Q: What are the sequences?

A: The target is cysteine desulfurase: MIYLDNAATSFPKPESVYVAMDRFARTSLANPGRSGHKMALESEHALSDARHRLNRFFNGRDADRWAFTLNCTDALNMAFKGVLNDGDHVITTDLEHNSVSRPLVALAQAGRITLTRVPADAGGSIDPEAIRAAIGPKTRLIAMTHASNVLGTVQPIADVGRIAREHDLLFLVDAAQTAGAFPLDIQAANIDLLAFPGHKSLLGPTGSGALFVGPRATLRPWREGGTGGDSLTPTQPTDFPHHLEGGTPNVLGVVGLIAGLDFVEEKGVEAIHRHEQALCERLRAALVELPGFELFGHADPARRVSALSFRCEVLAAPELAGLLDQSFNIAVRPGLHCAPYIHKALGTAPDGLVRVSPGAFNTEADIDHLVDALKQITGTV

The starting 64-residue minibinder is: MRLVKRLPDETPEERRERRREAVEELAERIREYRRERGLDPDSALSFLYRLLDRFDEEDAEAER

Modelled complex:
Amino acid sequence: MIYLDNAATSFPKPESVYVAMDRFARTSLANPGRSGHKMALESEHALSDARHRLNRFFNGRDADRWAFTLNCTDALNMAFKGVLNDGDHVITTDLEHNSVSRPLVALAQAGRITLTRVPADAGGSIDPEAIRAAIGPKTRLIAMTHASNVLGTVQPIADVGRIAREHDLLFLVDAAQTAGAFPLDIQAANIDLLAFPGHKSLLGPTGSGALFVGPRATLRPWREGGTGGDSLTPTQPTDFPHHLEGGTPNVLGVVGLIAGLDFVEEKGVEAIHRHEQALCERLRAALVELPGFELFGHADPARRVSALSFRCEVLAAPELAGLLDQSFNIAVRPGLHCAPYIHKALGTAPDGLVRVSPGAFNTEADIDHLVDALKQITGTV
Amino acid sequence: MRLVKRLPDETPEERRERRREAVEELAERIREYRRERGLDPDSALSFLYRLLDRFDEEDAEAER
């Protein structure tokens, strides 16, 4: 199987991720706690170390202000439902994944907030001045993806973060497509809330994710329950890191996530980005020469993460992807990629596009095999 | 033959014959592609033939 669906989840993981998770599960995995036995203490240290590692990697100000989550969707719901008040106005974009759009639309339909959605241009870029123009007297939050999971186009989040800071707004970034694959600096972009999954470019397992909560953001509790800390206080603790935690955390998933982060740091985010960008460019250059393919996204490969989307005049996206999978043993992702607004804007709904997303372990040979399969399917041999 | 759902100025019979011929040509290319990669060349053709059948069914529905 040639696997080119890394924008949905990364595969394979580095061998060190499998080894670290298996070893920890067999030797040290316990319910974490500061005053427990050696295994409980080691599990607590794994969480604490992970917070420090994420804080250093993303240049956060306070390692305690990291919450571990089930995934990015969990982190985004925690952020939106924790920070927004009745009457708030939120600015978002056409590029967003349903994990951003659905909680906001649900709140807006319930009459609790108002929502403005700024359109992307044809290349998948948001104009920061269009965001500024949408600011009103009730505006509290700007929420946007760092990069489109459909088009790969990286957004000018530093410019948007500056605008948010100038107007005393909170800035939330969905980093699902950039965490581990593209440089990201919480302080440089004035990010108040950062959400990402562990299982994409950070190369951790499914069931892992994180939310960073900056000092300007005050969140109501999301889950309320046991935290492994102050048991006598009758309500959820207000101190980080426990404030947004509840129940036994996924220590094993966090161990795997940090092993993935180790690999990312060793290879270097810039090197991973260049590798994935080169593979996407190899595919794009080949598809431009093939009749009947329509490519979407920014023309400059330096402006994209590892997602290249296209359609074919011969077969609709689900049919093409099904044939690639079943007959050619190549995994790609068809459809709307849980991002319906950009597909509507592009005129690609309801069939959507085929998305190809090379990862850190993909090769030029994988791309060449895909191109050959596409030639066979369309008869351009 | 190219596997294209529809072309202009085809009769329904011409369309079905073209698509069938294109599917048989593609099936042979799939067999060769899989053989070269050490995969079973014959086990992966059912999706392709189901796709052809679905196209014919859609045409029949449109003519009703």

Q: Where do they meet?

A: The binder's first helix lies against target Ser327, Phe328 and the helix from His369 to Ile377. Its second covers Leu315 and the helix from Glu319 to Gln326. Residues numbered above 300 are the target's, the rest the binder's. All structures and binding outcomes here are predictions, with no measurements behind them. Each step mutates the parent, the best design so far.

Q: What does Tyr33Arg/Leu48Met do?

A: It is predicted to be very harmful. Tyr33, in the first helix, packs against Phe328 and Ala373, and Leu48, in the second, against Leu323. The variant has no reliable pose. A charge on that nonpolar patch may be costly, but the two mutations cannot be separated.

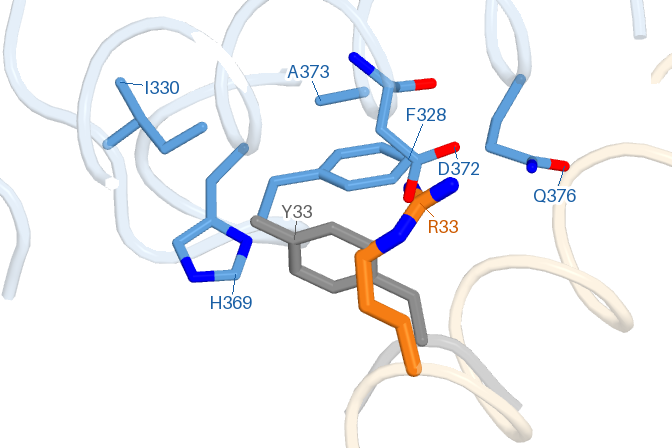
Tyr33Arg overlaid on the parent's pose near Phe328 and Ala373, with the old side chain gray, the new orange and target residues blue. Each close-up shows one of several predicted models, with close polar atoms joined by dashes; some don't hold up in repeat predictions, and the text doesn't count them.

Q: And Arg2Ile/Arg37Ser?

A: The predicted effect is negative. Arg2, near the binder's N-terminus, trades its Glu313 salt bridge for packing on Gly379. In the first helix, Ser37 keeps neither the arginine's hydrogen bond to His369 nor its salt bridge to Asp372, probably being too short. The binder shifts, losing contacts elsewhere.

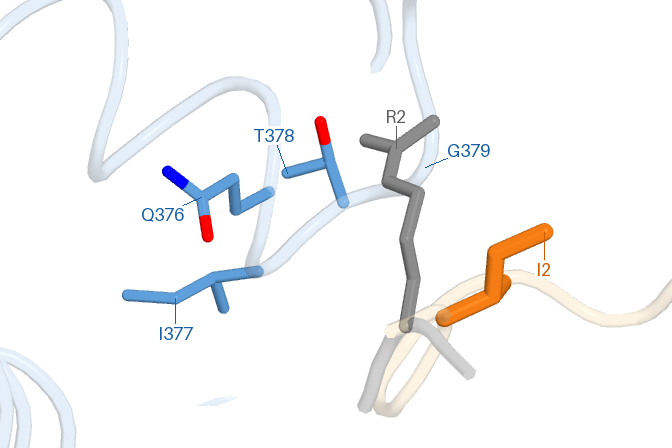
Arg2Ile near Ile377 and Gly379, with the parent overlaid on the new pose.

Q: What about Ile30Met/Leu39Glu?

A: These are predicted to diminish binding. Ile30 packs against Ser327 and Phe328, while Leu39, in the loop between the helices, grazes Asn329. The variant's placement is uncertain, but flexible methionine may fit less snugly than branched isoleucine.

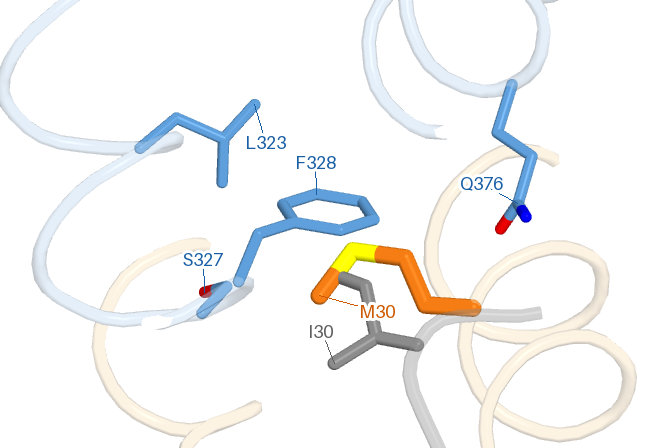
Ile30Met beside Ser327 and Phe328.

Q: How does Leu26Asp fare?

A: It is less likely to bind, by the model. Leu26, in the first helix, rests on Ile377. No dependable pose emerges with aspartate, whose charge presumably suits that greasy neighbor poorly.

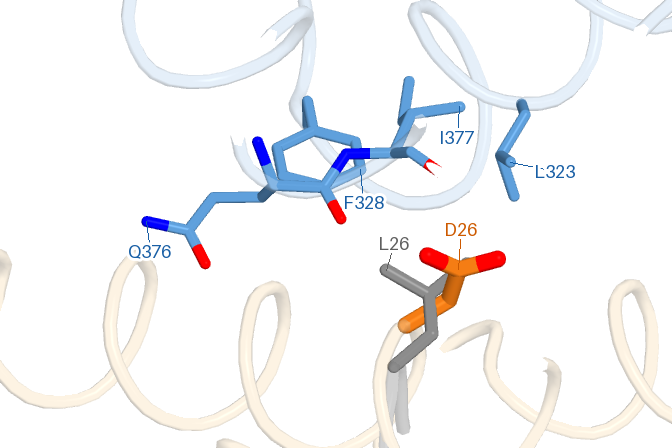
Leu26Asp near Leu323 and Ile377, overlaid on the parent's pose.

Q: And Leu26Phe/Arg37His?

A: This is expected to be a much weaker binder, with no trustworthy pose. Phenylalanine may crowd the space by Ile377, and shorter, mostly neutral histidine may fail to replace arginine's bonds to His369 and Asp372.

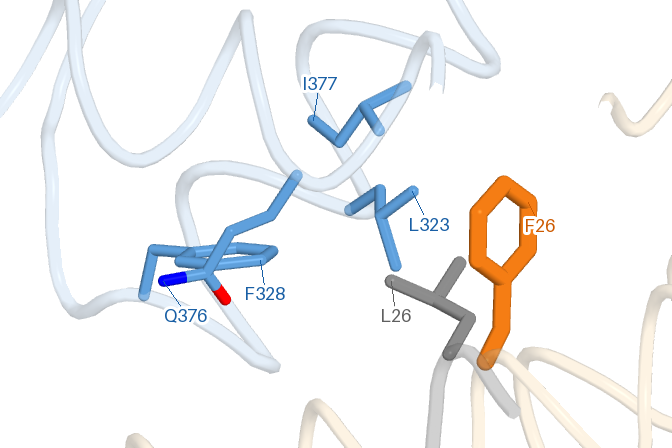
Leu26Phe beside Phe328 and Ile377.

Q: What happens with Phe47Trp/Leu51Arg?

A: The predicted effect is strongly negative. In the second helix, Phe47 lies across Gly322, Leu323 and Gln326, and Leu51 against Glu319. Arginine could in principle pair with that glutamate, but the model cannot place the variant with confidence. Tryptophan may be too bulky, or the leucine's packing may be missed.

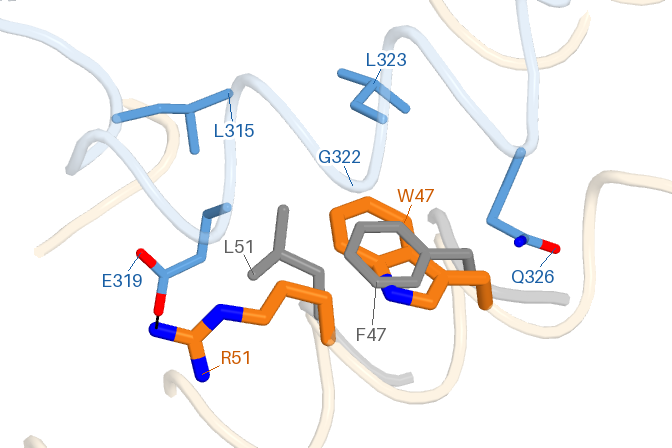
Phe47Trp/Leu51Arg facing Glu319, Gly322, Leu323 and Gln326.

Q: How about Tyr33Phe/Arg37Tyr/Ala44Gly?

A: Together they are predicted to boost binding greatly, making this the new parent. Phe33 keeps Phe328 and Ala373 and adds Asp372. Tyr37 still packs on His369 and offers Asp372 a hydrogen bond in place of the salt bridge. In the loop, Gly44 gives up packing on Ser327 but keeps the backbone hydrogen bond. Elsewhere, Leu26 loosens from Ile377 and Glu36 nears the like-charged Asp372. Two rings may cover this helix well, though no mutation can be credited alone.

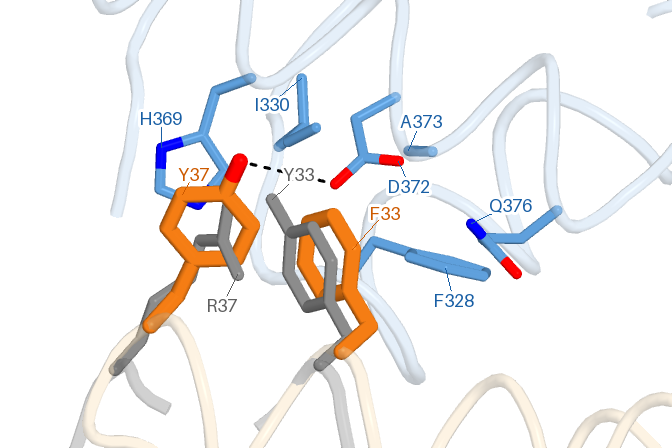
Tyr33Phe/Arg37Tyr beside Phe328, His369 and Asp372.

Q: What does Phe33Tyr/Leu39Asn do?

A: The pair is predicted to be harmful. Tyr33 retains the ring's packing and adds a hydrogen bond to the His369 backbone, while Asn39 replaces packing on Asn329 with a hydrogen bond. The contacts do not readily explain the decline, though new hydrogen bonds need not repay the cost of shedding water.

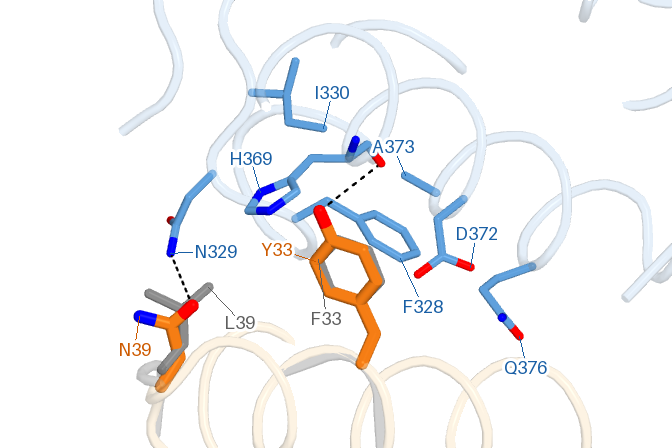
Phe33Tyr/Leu39Asn near Phe328, Asn329 and His369.

Q: And Phe55Trp?

A: It is predicted to be helpful and is carried forward. Like phenylalanine, Trp55 in the second helix packs on Leu315 and Glu319, but its ring NH also donates a hydrogen bond to Glu319. Adding that bond while keeping the packing probably outweighs the loss of Arg54's salt bridge to the same glutamate.

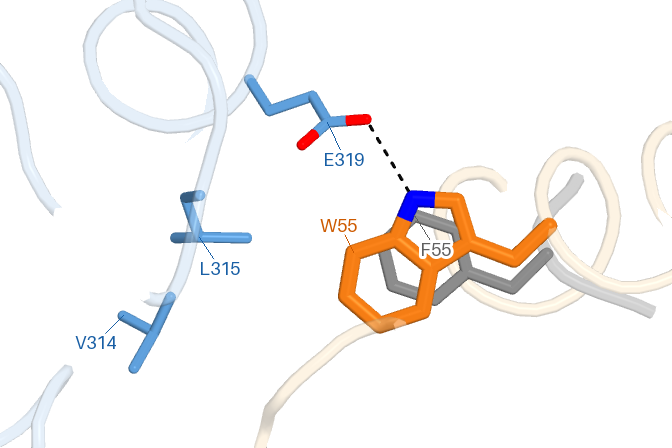
Phe55Trp beside Leu315 and Glu319.

Q: What about Ile30Val/Phe33Ala/Phe47Met?

A: Binding is predicted to diminish sharply, and the pose becomes uncertain. All three side chains shrink, Ile30 and Phe33 against Phe328, and Phe47 over Gly322 and Leu323. The likely cost is lost packing on both helices.

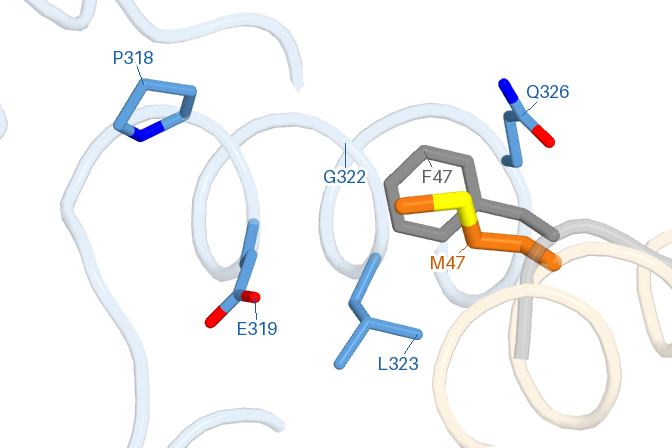
Phe47Met facing Gly322, Leu323 and Gln326.

Q: How does Leu3Phe/Leu51Glu turn out?

A: A weaker binder is expected. Leu3, in the N-terminal loop, only brushes Val314 and Ile377, whereas Phe3 packs on Leu315. Glu51, however, puts a negative charge beside Glu319, where leucine packed. Repulsion plausibly dominates, even though Arg54 regains its salt bridge.

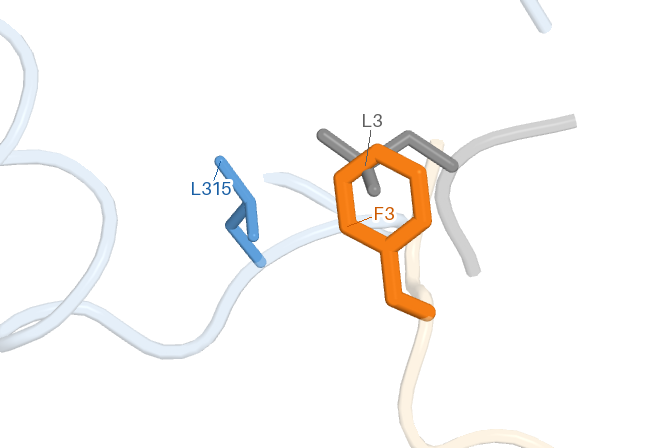
Leu3Phe beside Leu315, with the parent overlaid on the new pose.

Q: And Lys5Arg/Leu26Ala/Phe33Ile?

A: This variant is far less likely to bind, by the model, and has no convincing pose. In the parent, Lys5 and Leu26 touch the target only lightly, while Phe33 packs on Phe328, Asp372 and Ala373. Losing the flat ring is therefore the leading suspect, though unproven.

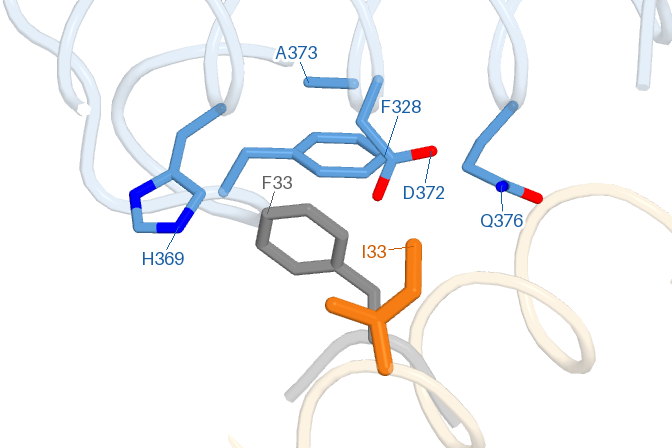
Phe33Ile near Phe328 and Ala373, overlaid on the parent's pose.

Q: What does Phe33Tyr do alone?

A: It is predicted to be harmless, with no clear gain, so Phe33 stays. Tyrosine packs on the same three residues, and salt bridges appear from Arg2 to Glu313 and Arg54 to Glu319. Either ring seems to serve. Although the parent now carries Trp55, this suggests that Leu39Asn caused the earlier decline, and that the triple mutation's gain came mainly from positions 37 or 44.

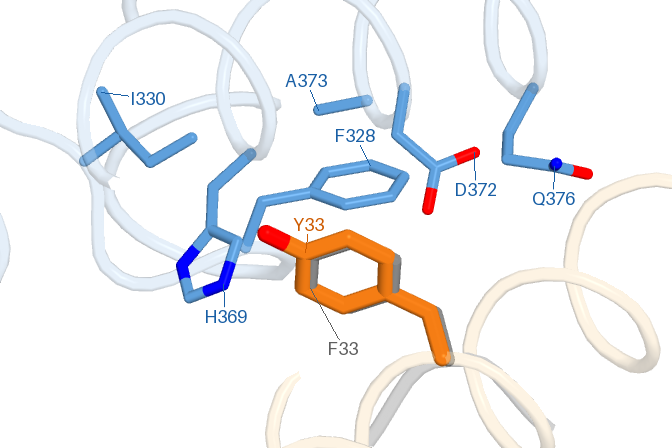
Phe33Tyr beside Phe328, Asp372 and Ala373.

Q: How about Arg34Ser/Phe47Gln/Leu51Val?

A: These are predicted to be very harmful, leaving no credible pose. Serine probably cannot reach the Ser327 backbone, to which Arg34 hydrogen-bonds from the first helix. Glutamine puts a polar group where Phe47 covers Leu323, and valine offers Glu319 less surface than leucine. Any of them could contribute.

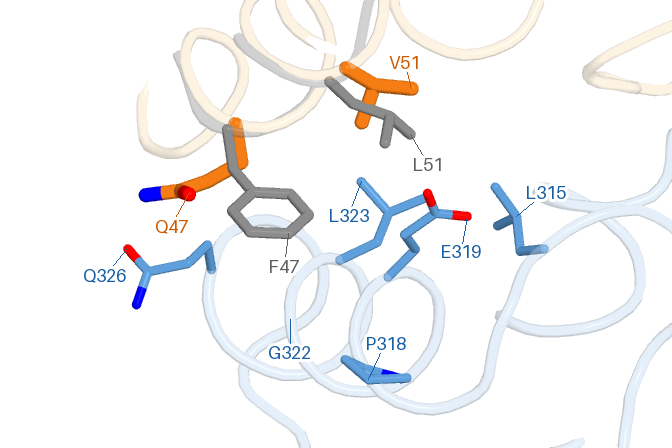
Phe47Gln/Leu51Val near Glu319 and Leu323, overlaid on the parent's pose.

Q: And Glu32Ala/Glu36Arg?

A: The predicted effect is positive, and both are kept. Neither glutamate, in the first helix, holds a lasting target contact, nor does Ala32. Arg36, though, forms a salt bridge with Asp372, while Phe33 gains packing on Gln376 and Tyr37 on Asp372. The new charge pair is the likeliest cause, although Ala32 may help by favoring the helix.

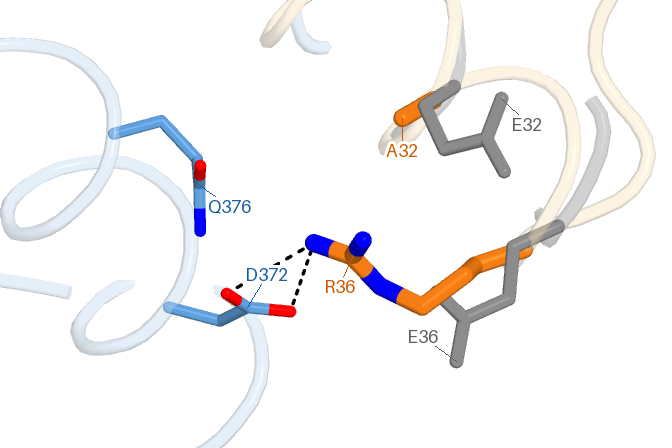
Glu32Ala/Glu36Arg near Asp372 and Gln376.

Q: Which design is best overall?

A: That one, carrying Glu32Ala/Tyr33Phe/Glu36Arg/Arg37Tyr/Ala44Gly/Phe55Trp. It has a confidently modelled interface and is expected to be a much stronger binder than the start: MRLVKRLPDETPEERRERRREAVEELAERIRAFRRRYGLDPDSGLSFLYRLLDRWDEEDAEAER

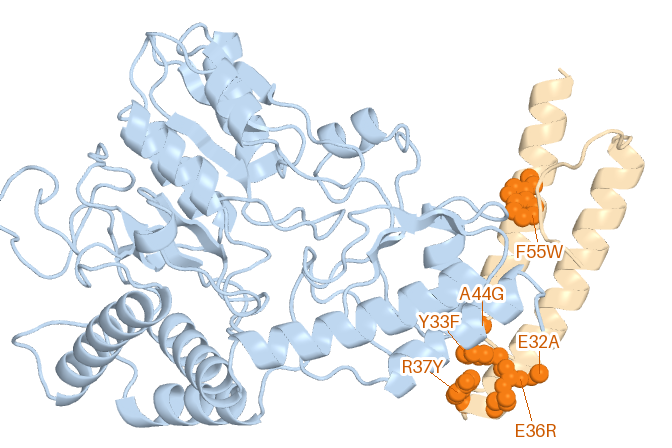
The final complex, target pale blue and binder pale orange, with side chains that differ from the start as orange spheres.

Q: What does this target want from a binder?

A: The predictions favor nonpolar packing edged with partners for the target's acidic residues. On the first helix, that means Ile30 and phenylalanine or tyrosine at 33 against Phe328, with Arg36 and Tyr37 engaging Asp372, and Arg34 reaching the Ser327 backbone. In the loop, Leu39 rests on Asn329 and the Gly44 backbone bonds to Ser327. On the second helix, Phe47 and Leu48 cover Leu323, while Leu51 and Trp55 meet Glu319, the tryptophan both packing and donating a hydrogen bond.

They disfavor aspartate at 26 and, with less certainty because these mutations came in groups, losing the ring at 33, replacing Phe47, shortening residue 37, making 39 polar, or putting a negative charge beside Glu319.